The target is a DUF1579 domain-containing protein from a Saprospiraceae bacterium.

Target sequence: MKKINGLVLVVCLSLGFNQLAAQENVKSQFDFWIGEWDVYKYGTDTLVGKSKISSILDGHGILEEYEAIGSKYRGTSLNKYNQLSGQWEQYYIDNSGLTLHLKGQLKEDKMILGNSVQRGEKTIQNRITWQAEPGKSSVRQTWTQLQEDTGNDKNKDSTDWALLFDGEYKPRSK

Starting nanobody, numbered sequentially along the chain: EVQLVESGGGVVQPGGSLRLSCVASRINFEASFMAWYRQTPGNQRDWLATISVDGFESYADSVKGRFTVSRDNAKNTVYLQMNSLRPEDTALYYCRDVFPVYWGQGTLVTVSS

Predicted starting complex, target first:
């Protein structure tokens, strides 16, 4: 009885420390996006926007401020690792009236956030990915969307996803 | 009330061209992502093309190289230039404001000899 209790106590303490260290590592998973950026259409020299991505609240949050070039479009988001759900969350709003609430995780060097919402008879799925590009100081961001009628029809292959954004964040030179 | 009004549909021979227009009202058009879809009876709407506020264009494989999307923010208008039309392009064509989701009433395109 006492030996079993002592063993259980030691195991619980070890798991507690491992969980704490894992939580701290997770908070830095999106830090590769922090910076001041010029944003280009991926694979081109076309400047499409400027973005400032800031660490806020003593590293507990990330703020995005995006402005398009040549239009009045602007967007902003708050980003946080939610310790209760074990997921990253983004709340995105813009001056078109869009609201997105996205959830997901870092997988294989990509931050992958998405949602699935019902609108009338249709299901709308959003997927946004961020990747620090290997061997570069740039970040690629893509946003794709799938819209399906509710029910049984399922042409869900990659040809059904609309590409809404594909940008390359390059460090702003001064 | 938001309105999206498509026009420019009609009857055309195979290999012909049409230009569709979609005029938007009561939306912040300069900040809107705009898209084109088409629908045949009994089927869901198929995505064809999207143009972002940043000018990024994307196309479904079935229309890539034949269709071109464009926008004129001063006129609150998005266009679909359709070239090399085929009988299977016969459909009701819709424009859409991607966010928020609004649909037009559609314009009919018929490709027949």
């Amino acid at each position: 009885m006492k030996k079993i209790n002592g063993l259980v106590l030691v195991v619980c303490l070890s798991l507690g420390f491992n969980q704490l260290a894992a939580q701290e590592n997770v908070k830095s998973q999106f830090d590769f996006w922090i910076g001041e950026w010029d944003v280009y259409k991926y694979g081109t020299d076309t400047l499409v926007g400027k973005s400032k991505i800031s660490s806020i609240l003593d590293g507990h949050g990330i703020l995005e401020e995006y402005e398009a070039i040549g239009s009045k479009y602007r967007g902003t988001s708050l980003n946080k690792y939610n310790q209760l759900s074990g997921q990253w969350e983004q709340y995105y709003i813009d001056n078109s009236g869009l609201t997105l609430h996205l959830k997901g995780q870092l997988k294989e060097d990509k931050m992958i956030l998405g949602n699935s919402v019902q609108r009338g008879e249709k299901t709308i799925q959003n997927r946004i990915t961020w990747q620090a590009e290997p061997g570069k100081s740039s970040v690629r961001q893509t946003w794709t969307q799938l819209q399906e009628d509710t029910g049984n029809d399922k042409n869900k292959d990659s040809t059904d996803w609309a590409l809404l954004f594909d940008g390359e964040y390059k460090p702003r030179s001064k | 009330e938001v309105q999206l009004v498509e026009s420019g549909g009609g009857v055309v021979q195979p290999g012909g061209s049409l230009r569709l227009s979609c005029v938007a009202s009561r939306i912040n058009f300069e900040a809107s992502f705009m898209a084109w879809y088409r629908q045949t009876p009994g089927n869901q709407r198929d995505w064809l093309a999207t143009i972002s506020v940043d000018g990024f264009e994307s196309y479904a494989d079935s229309v890539k190289g034949r269709f071109t999307v464009s926008r004129d923010n001063a006129k609150n208008t998005v266009y679909l230039q359709m070239n090399s039309l085929r009988p299977e392009d016969t459909a009701l064509y819709y424009c859409r404001d991607v966010f928020p989701v609004y649909w037009g009433q559609g314009t009919l395109v018929t490709v027949s000899s």

All structures and binding effects described here are predicted by computation, and none has been measured.

## Candidate 1: N28G and S58R

The first candidate combines N28G in CDR1 with S58R in CDR2 and scores below the starting nanobody, which remains the template. In the template, binder N28 hydrogen-bonds to the backbone of target N95, while binder S58 rests against target L163 and bonds to its backbone. Glycine has no side chain to make the former bond, and arginine is much longer than serine. The candidate cannot be placed reliably on the target, so neither explanation can be checked.

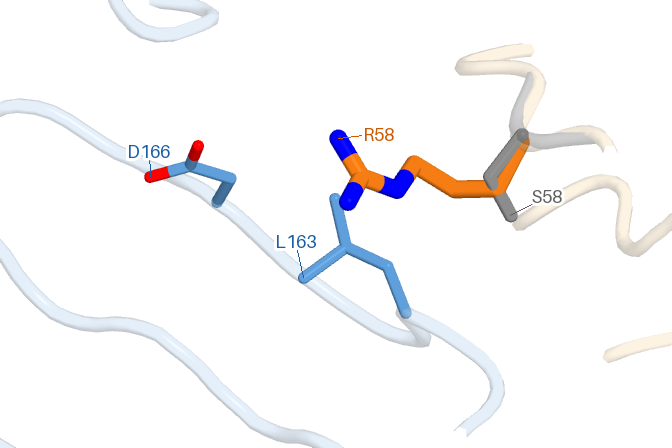
S58R near target L163 and D166, with the candidate superimposed on the template's pose, the old side chain in gray, the new one in orange and target residues in blue. Here and below, any dashes link polar atoms that lie close in one sampled model; the text goes by what most predictions agree on, which may be fewer bonds.

## Candidate 2: V53P and S58N

With V53P and S58N, both in CDR2, predicted affinity rises sharply, and this candidate becomes the template. Proline keeps valine's contact with target Y73, and its backbone gains a hydrogen bond to target S71. N58 still lies against target L163 but lacks serine's hydrogen bond.

The binder framework also engages the target: Y37 meets target T159, Q44 meets target S158, and Q39 bonds to the backbone of target K156. A stiffer CDR2 may seat the whole nanobody better, although the effects of the two mutations cannot be separated.

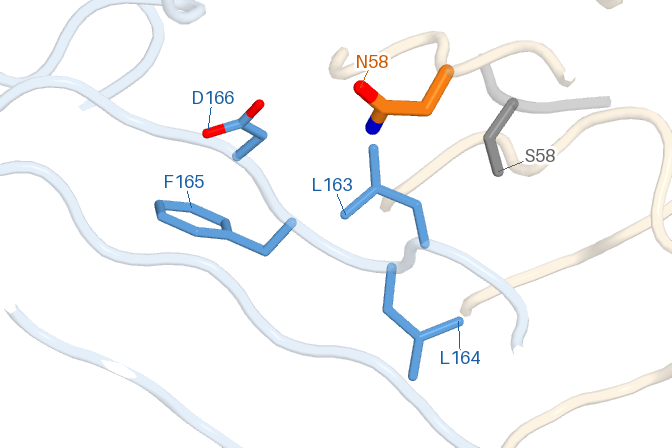
S58N beside target L163, L164, F165 and D166.

## Candidate 3: S32H

S32H in CDR1 is predicted to weaken binding. Serine has no persistent partner, whereas histidine reaches target S96. Meanwhile, binder Y37 and Q44 lose contact with target T159 and D160, and binder R45 loses its salt bridge to target D157. The added bulk may shift the nanobody enough to loosen its framework contacts.

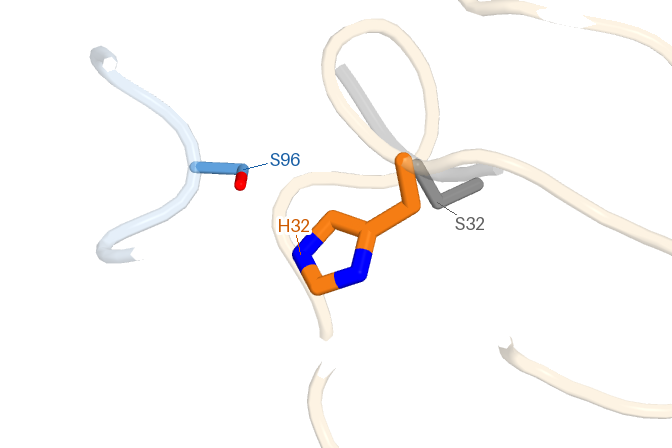
S32H next to target S96.

## Candidate 4: F33L and F56R

Pairing F33L in CDR1 with F56R in CDR2 gives a candidate that is far inferior by the score. The template's F33 sits against target Y73 and W143, and its F56 covers target K41, V48, F165 and D166. Leucine offers no flat ring to the aromatic partners, and arginine would bring positive charge near target K41. Either could contribute, but no dependable binding orientation emerges.

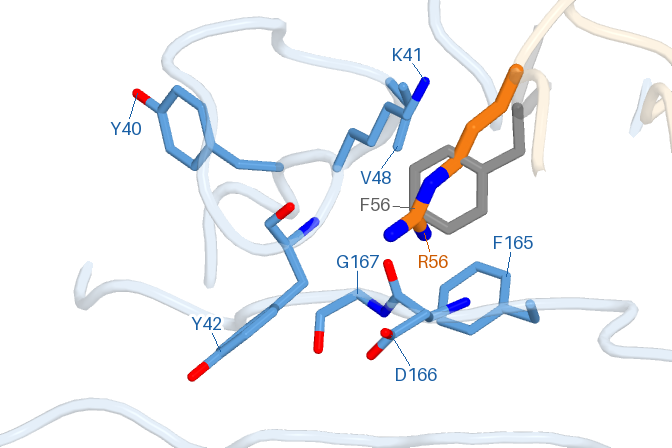
F56R overlaid on the template's pose, among target residues including K41, V48, F165 and D166.

## Candidate 5: N28I and F56H

Predicted affinity falls steeply when N28I in CDR1 accompanies F56H in CDR2. The isoleucine side chain cannot reproduce asparagine's hydrogen bond to target N95. Histidine retains a ring but is smaller and more polar than phenylalanine, which plausibly suits target V48 and F165 less well. The modelled placement is too uncertain to define new contacts.

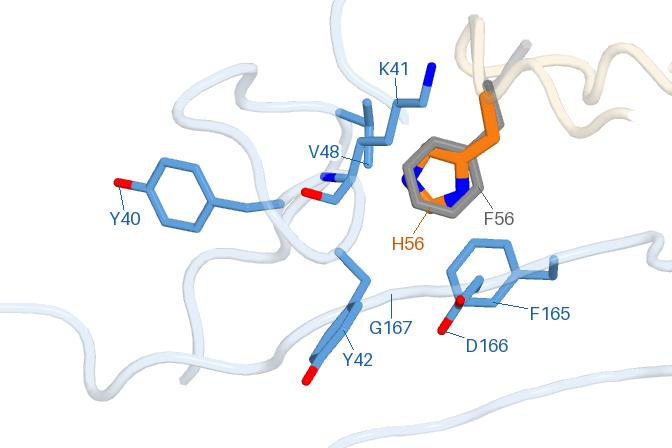
F56H with the surrounding target residues, including K41, V48, F165 and D166.

## Candidate 6: A31S

The CDR1 mutation A31S scores far below the template. Both alanine and serine touch target S96, so the local contacts do not explain the drop. The visible losses are in the binder framework, where Y37 and Q44 leave target T159 and Q39 no longer bonds to the backbone of target K156.

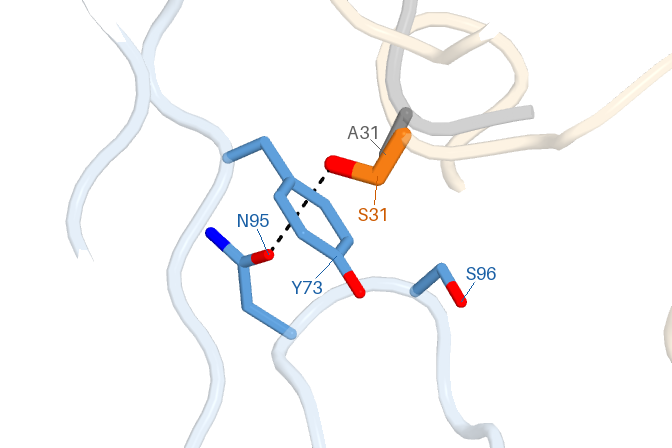
A31S alongside target Y73, N95 and S96.

## Candidate 7: F33V and N58M

Together, F33V in CDR1 and N58M in CDR2 are predicted to weaken binding greatly. Valine is probably too short to replace the ring lying against target Y73 and W143, while methionine puts a longer, nonpolar chain where asparagine meets target L163. With no reliable model of this complex, the loss cannot be assigned to either mutation.

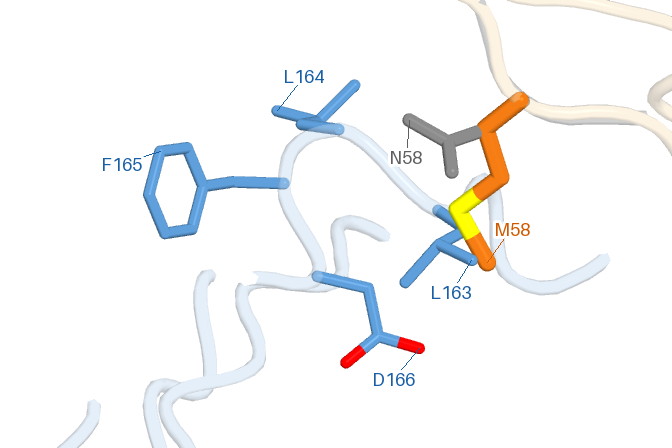
N58M superimposed on the template's pose, with target L163, L164, F165 and D166.

## Candidate 8: F56E and N58A

A candidate carrying F56E and N58A in CDR2 scores far below the template. Glutamate replaces the ring on target V48 and F165 with a charge that target D166 could repel, despite the nearby target K41. Alanine offers target L163 less surface than asparagine does. These remain inferences from the template, because the candidate's position on the target is unresolved.

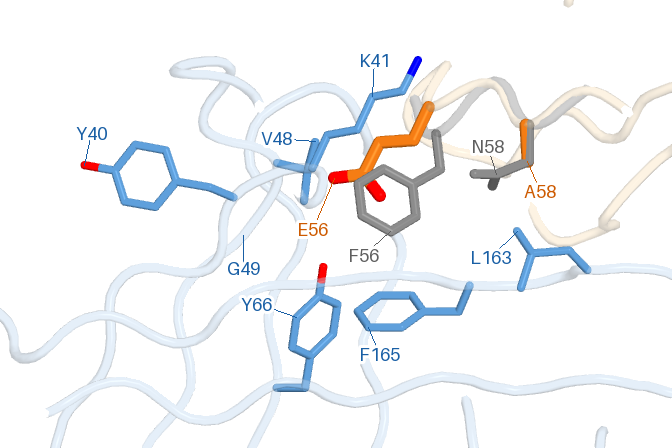
F56E and N58A laid over the template's pose, near target residues including K41, V48, L163 and F165.

## Candidate 9: D54S

The modelled interface improves with D54S in CDR2, and the mutation is carried forward. Aspartate hydrogen-bonds to target Y66 and rests on target A68, whereas serine only grazes target V48, A68, I69 and S71. Direct contacts do not account for the gain. One possibility is that a small, neutral side chain costs less to withdraw from water than a carboxylate does at this partly nonpolar site.

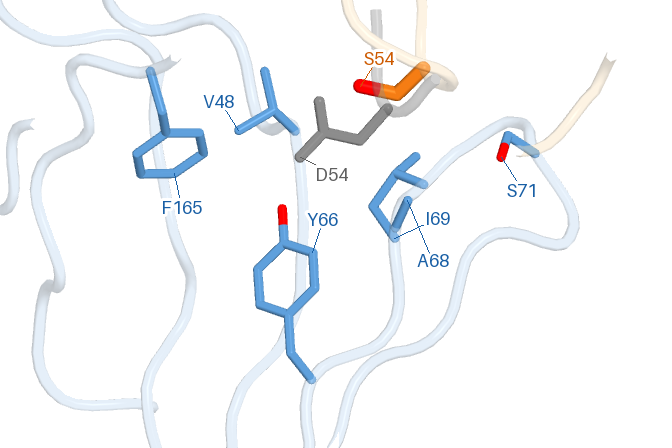
D54S amid target V48, Y66, A68, I69, S71 and F165.

## Candidate 10: P53F

P53F in CDR2 is inferior to the new template by the score. Phenylalanine contacts target Y73 as proline does, but binder F33 loses its own contact with that tyrosine. The larger ring may compete with F33, or the loop may benefit from proline's rigidity.

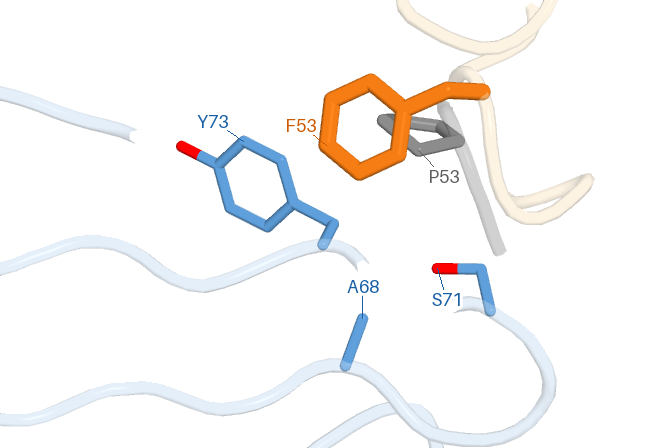
P53F near target A68, S71 and Y73.

## Candidate 11: N28Y and T50S

When N28Y in CDR1 is combined with T50S in CDR2, the modelled interface deteriorates severely. Tyrosine leans on target N95 without asparagine's hydrogen bond. Serine preserves the bond to the backbone of target L163 but loses threonine's contact with target L164, presumably for want of the methyl group.

In the binder framework, Y37 and Q44 part from target T159, Q39 loses its bond to target K156, and R45 approaches the similarly charged target K122. Either mutation could drive this rearrangement.

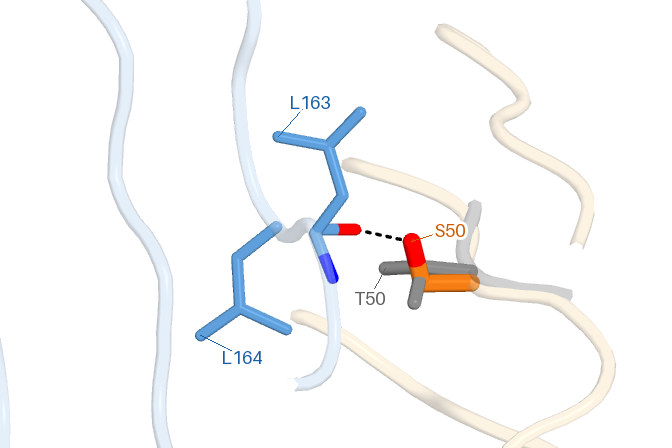
T50S beside target L163 and L164.

## Candidate 12: S54V

Predicted affinity falls with S54V in CDR2. Valine settles against target A68, which serine only brushes, and binder F33 gains contact with target L164, so added contact alone does not predict the result. Serine outscores both aspartate and valine, suggesting that this position suits a small, polar, uncharged residue.

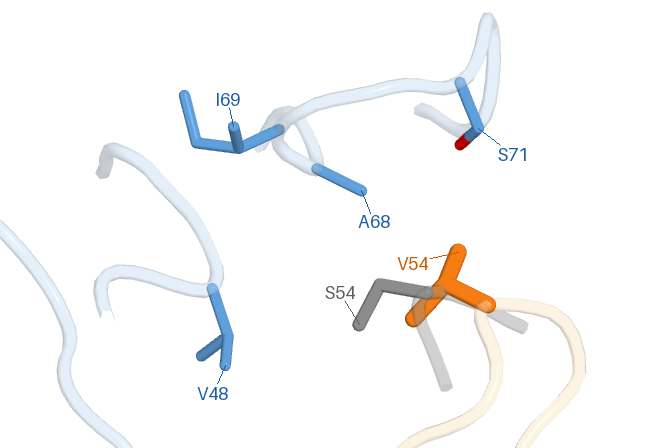
S54V with target V48, A68, I69 and S71.

## Candidate 13: A31T and F99Y

A31T in CDR1 and F99Y in CDR3 are jointly predicted to strengthen binding, and both enter the template. Threonine retains alanine's contacts with target Y73, N95 and S96 and adds a hydrogen bond to the N95 backbone. Tyrosine stays on target L98 but exchanges phenylalanine's contacts with target W143 and L164 for target G97.

Binder V98 now meets target W143, and the backbones of binder V98 and G42 bond to target Q145 and N155, respectively. Neither mutation can be credited alone. Given the result for A31S, a hydroxyl at position 31 is unlikely to be sufficient.

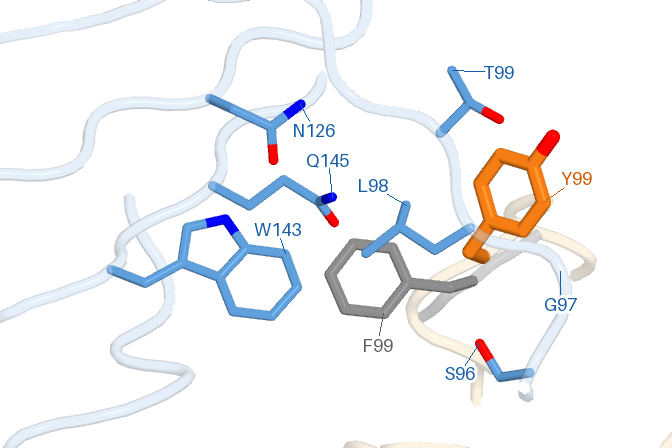
F99Y among target residues including G97, L98, W143 and Q145.

## Candidate 14: Y99S

With Y99S in CDR3, predicted affinity falls by a wide margin. Serine still touches target L98 but not G97. Although binder F33 gains target L164, binder Y37, Q39 and G42 lose their respective contacts with target T159, K156 and N155. Both phenylalanine and tyrosine support a bound model here, so an aromatic ring may help to orient the nanobody.

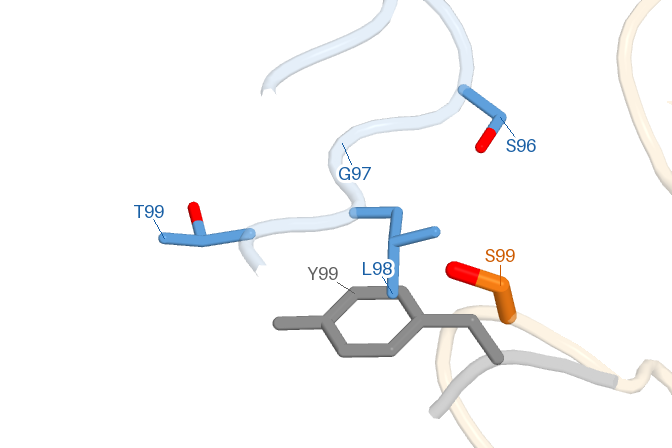
Y99S next to target S96, G97, L98 and T99.

## Candidate 15: S32H and P100L

The combination of S32H in CDR1 and P100L in CDR3 scores below the template. Histidine again reaches target S96 from a previously unengaged position. Leucine loses the backbone hydrogen bond that proline makes to target R119 and only skims target Q147.

Binder Q44, F56 and R96 gain contacts with target N155, K41 and Q147, respectively, while binder N28, Y37 and Q39 lose theirs with target N95, T159 and K156. Because S32H alone is unfavorable on an earlier template, the effect of P100L is uncertain.

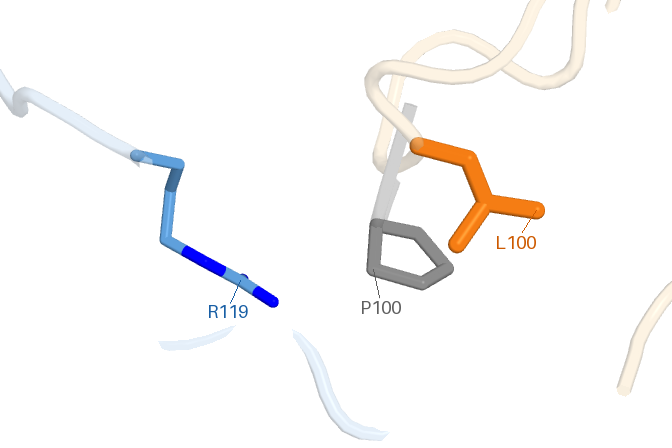
P100L beside target R119.

## The final design and the target's preferences

Candidate 13 is the best design overall. It carries A31T, V53P, D54S, S58N and F99Y, scores far above the starting nanobody and has a confidently predicted interface.

Final sequence: EVQLVESGGGVVQPGGSLRLSCVASRINFETSFMAWYRQTPGNQRDWLATISPSGFENYADSVKGRFTVSRDNAKNTVYLQMNSLRPEDTALYYCRDVYPVYWGQGTLVTVSS

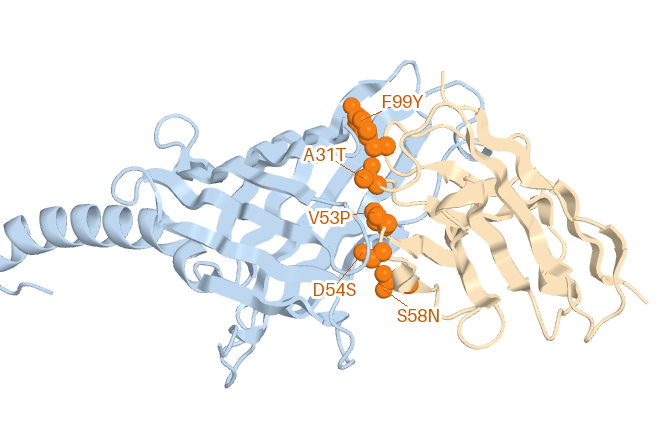
The whole final complex, with the target in pale blue, the binder in pale orange and the side chains that differ from the start as orange spheres.

The predictions favor aromatic side chains at binder position 33, against target Y73 and W143, at 56, against target T46 and V48, and at 99, against target G97 and L98. The evidence is most direct at 99, since the others change only in paired mutations. Compact polar residues supply hydrogen bonds to the target backbone: binder N28 and T31 to N95, T50 to L163, and S54 to I69. Binder P53 and N58 are favored as a pair, resting on target Y73 and L163.

The modelled interface also extends through binder V98, P100 and V101, whose backbones bond to target Q145 or R119, and through the framework, where Y37, Q39, G42, Q44, R45 and W47 engage the target stretch from N155 to D160. Several lower-scoring CDR mutations loosen this framework contact. The predictions therefore favor preserving it and the aromatic rings, while avoiding serine at binder positions 31 and 99, histidine at 32, phenylalanine at 53, and aspartate or valine at 54.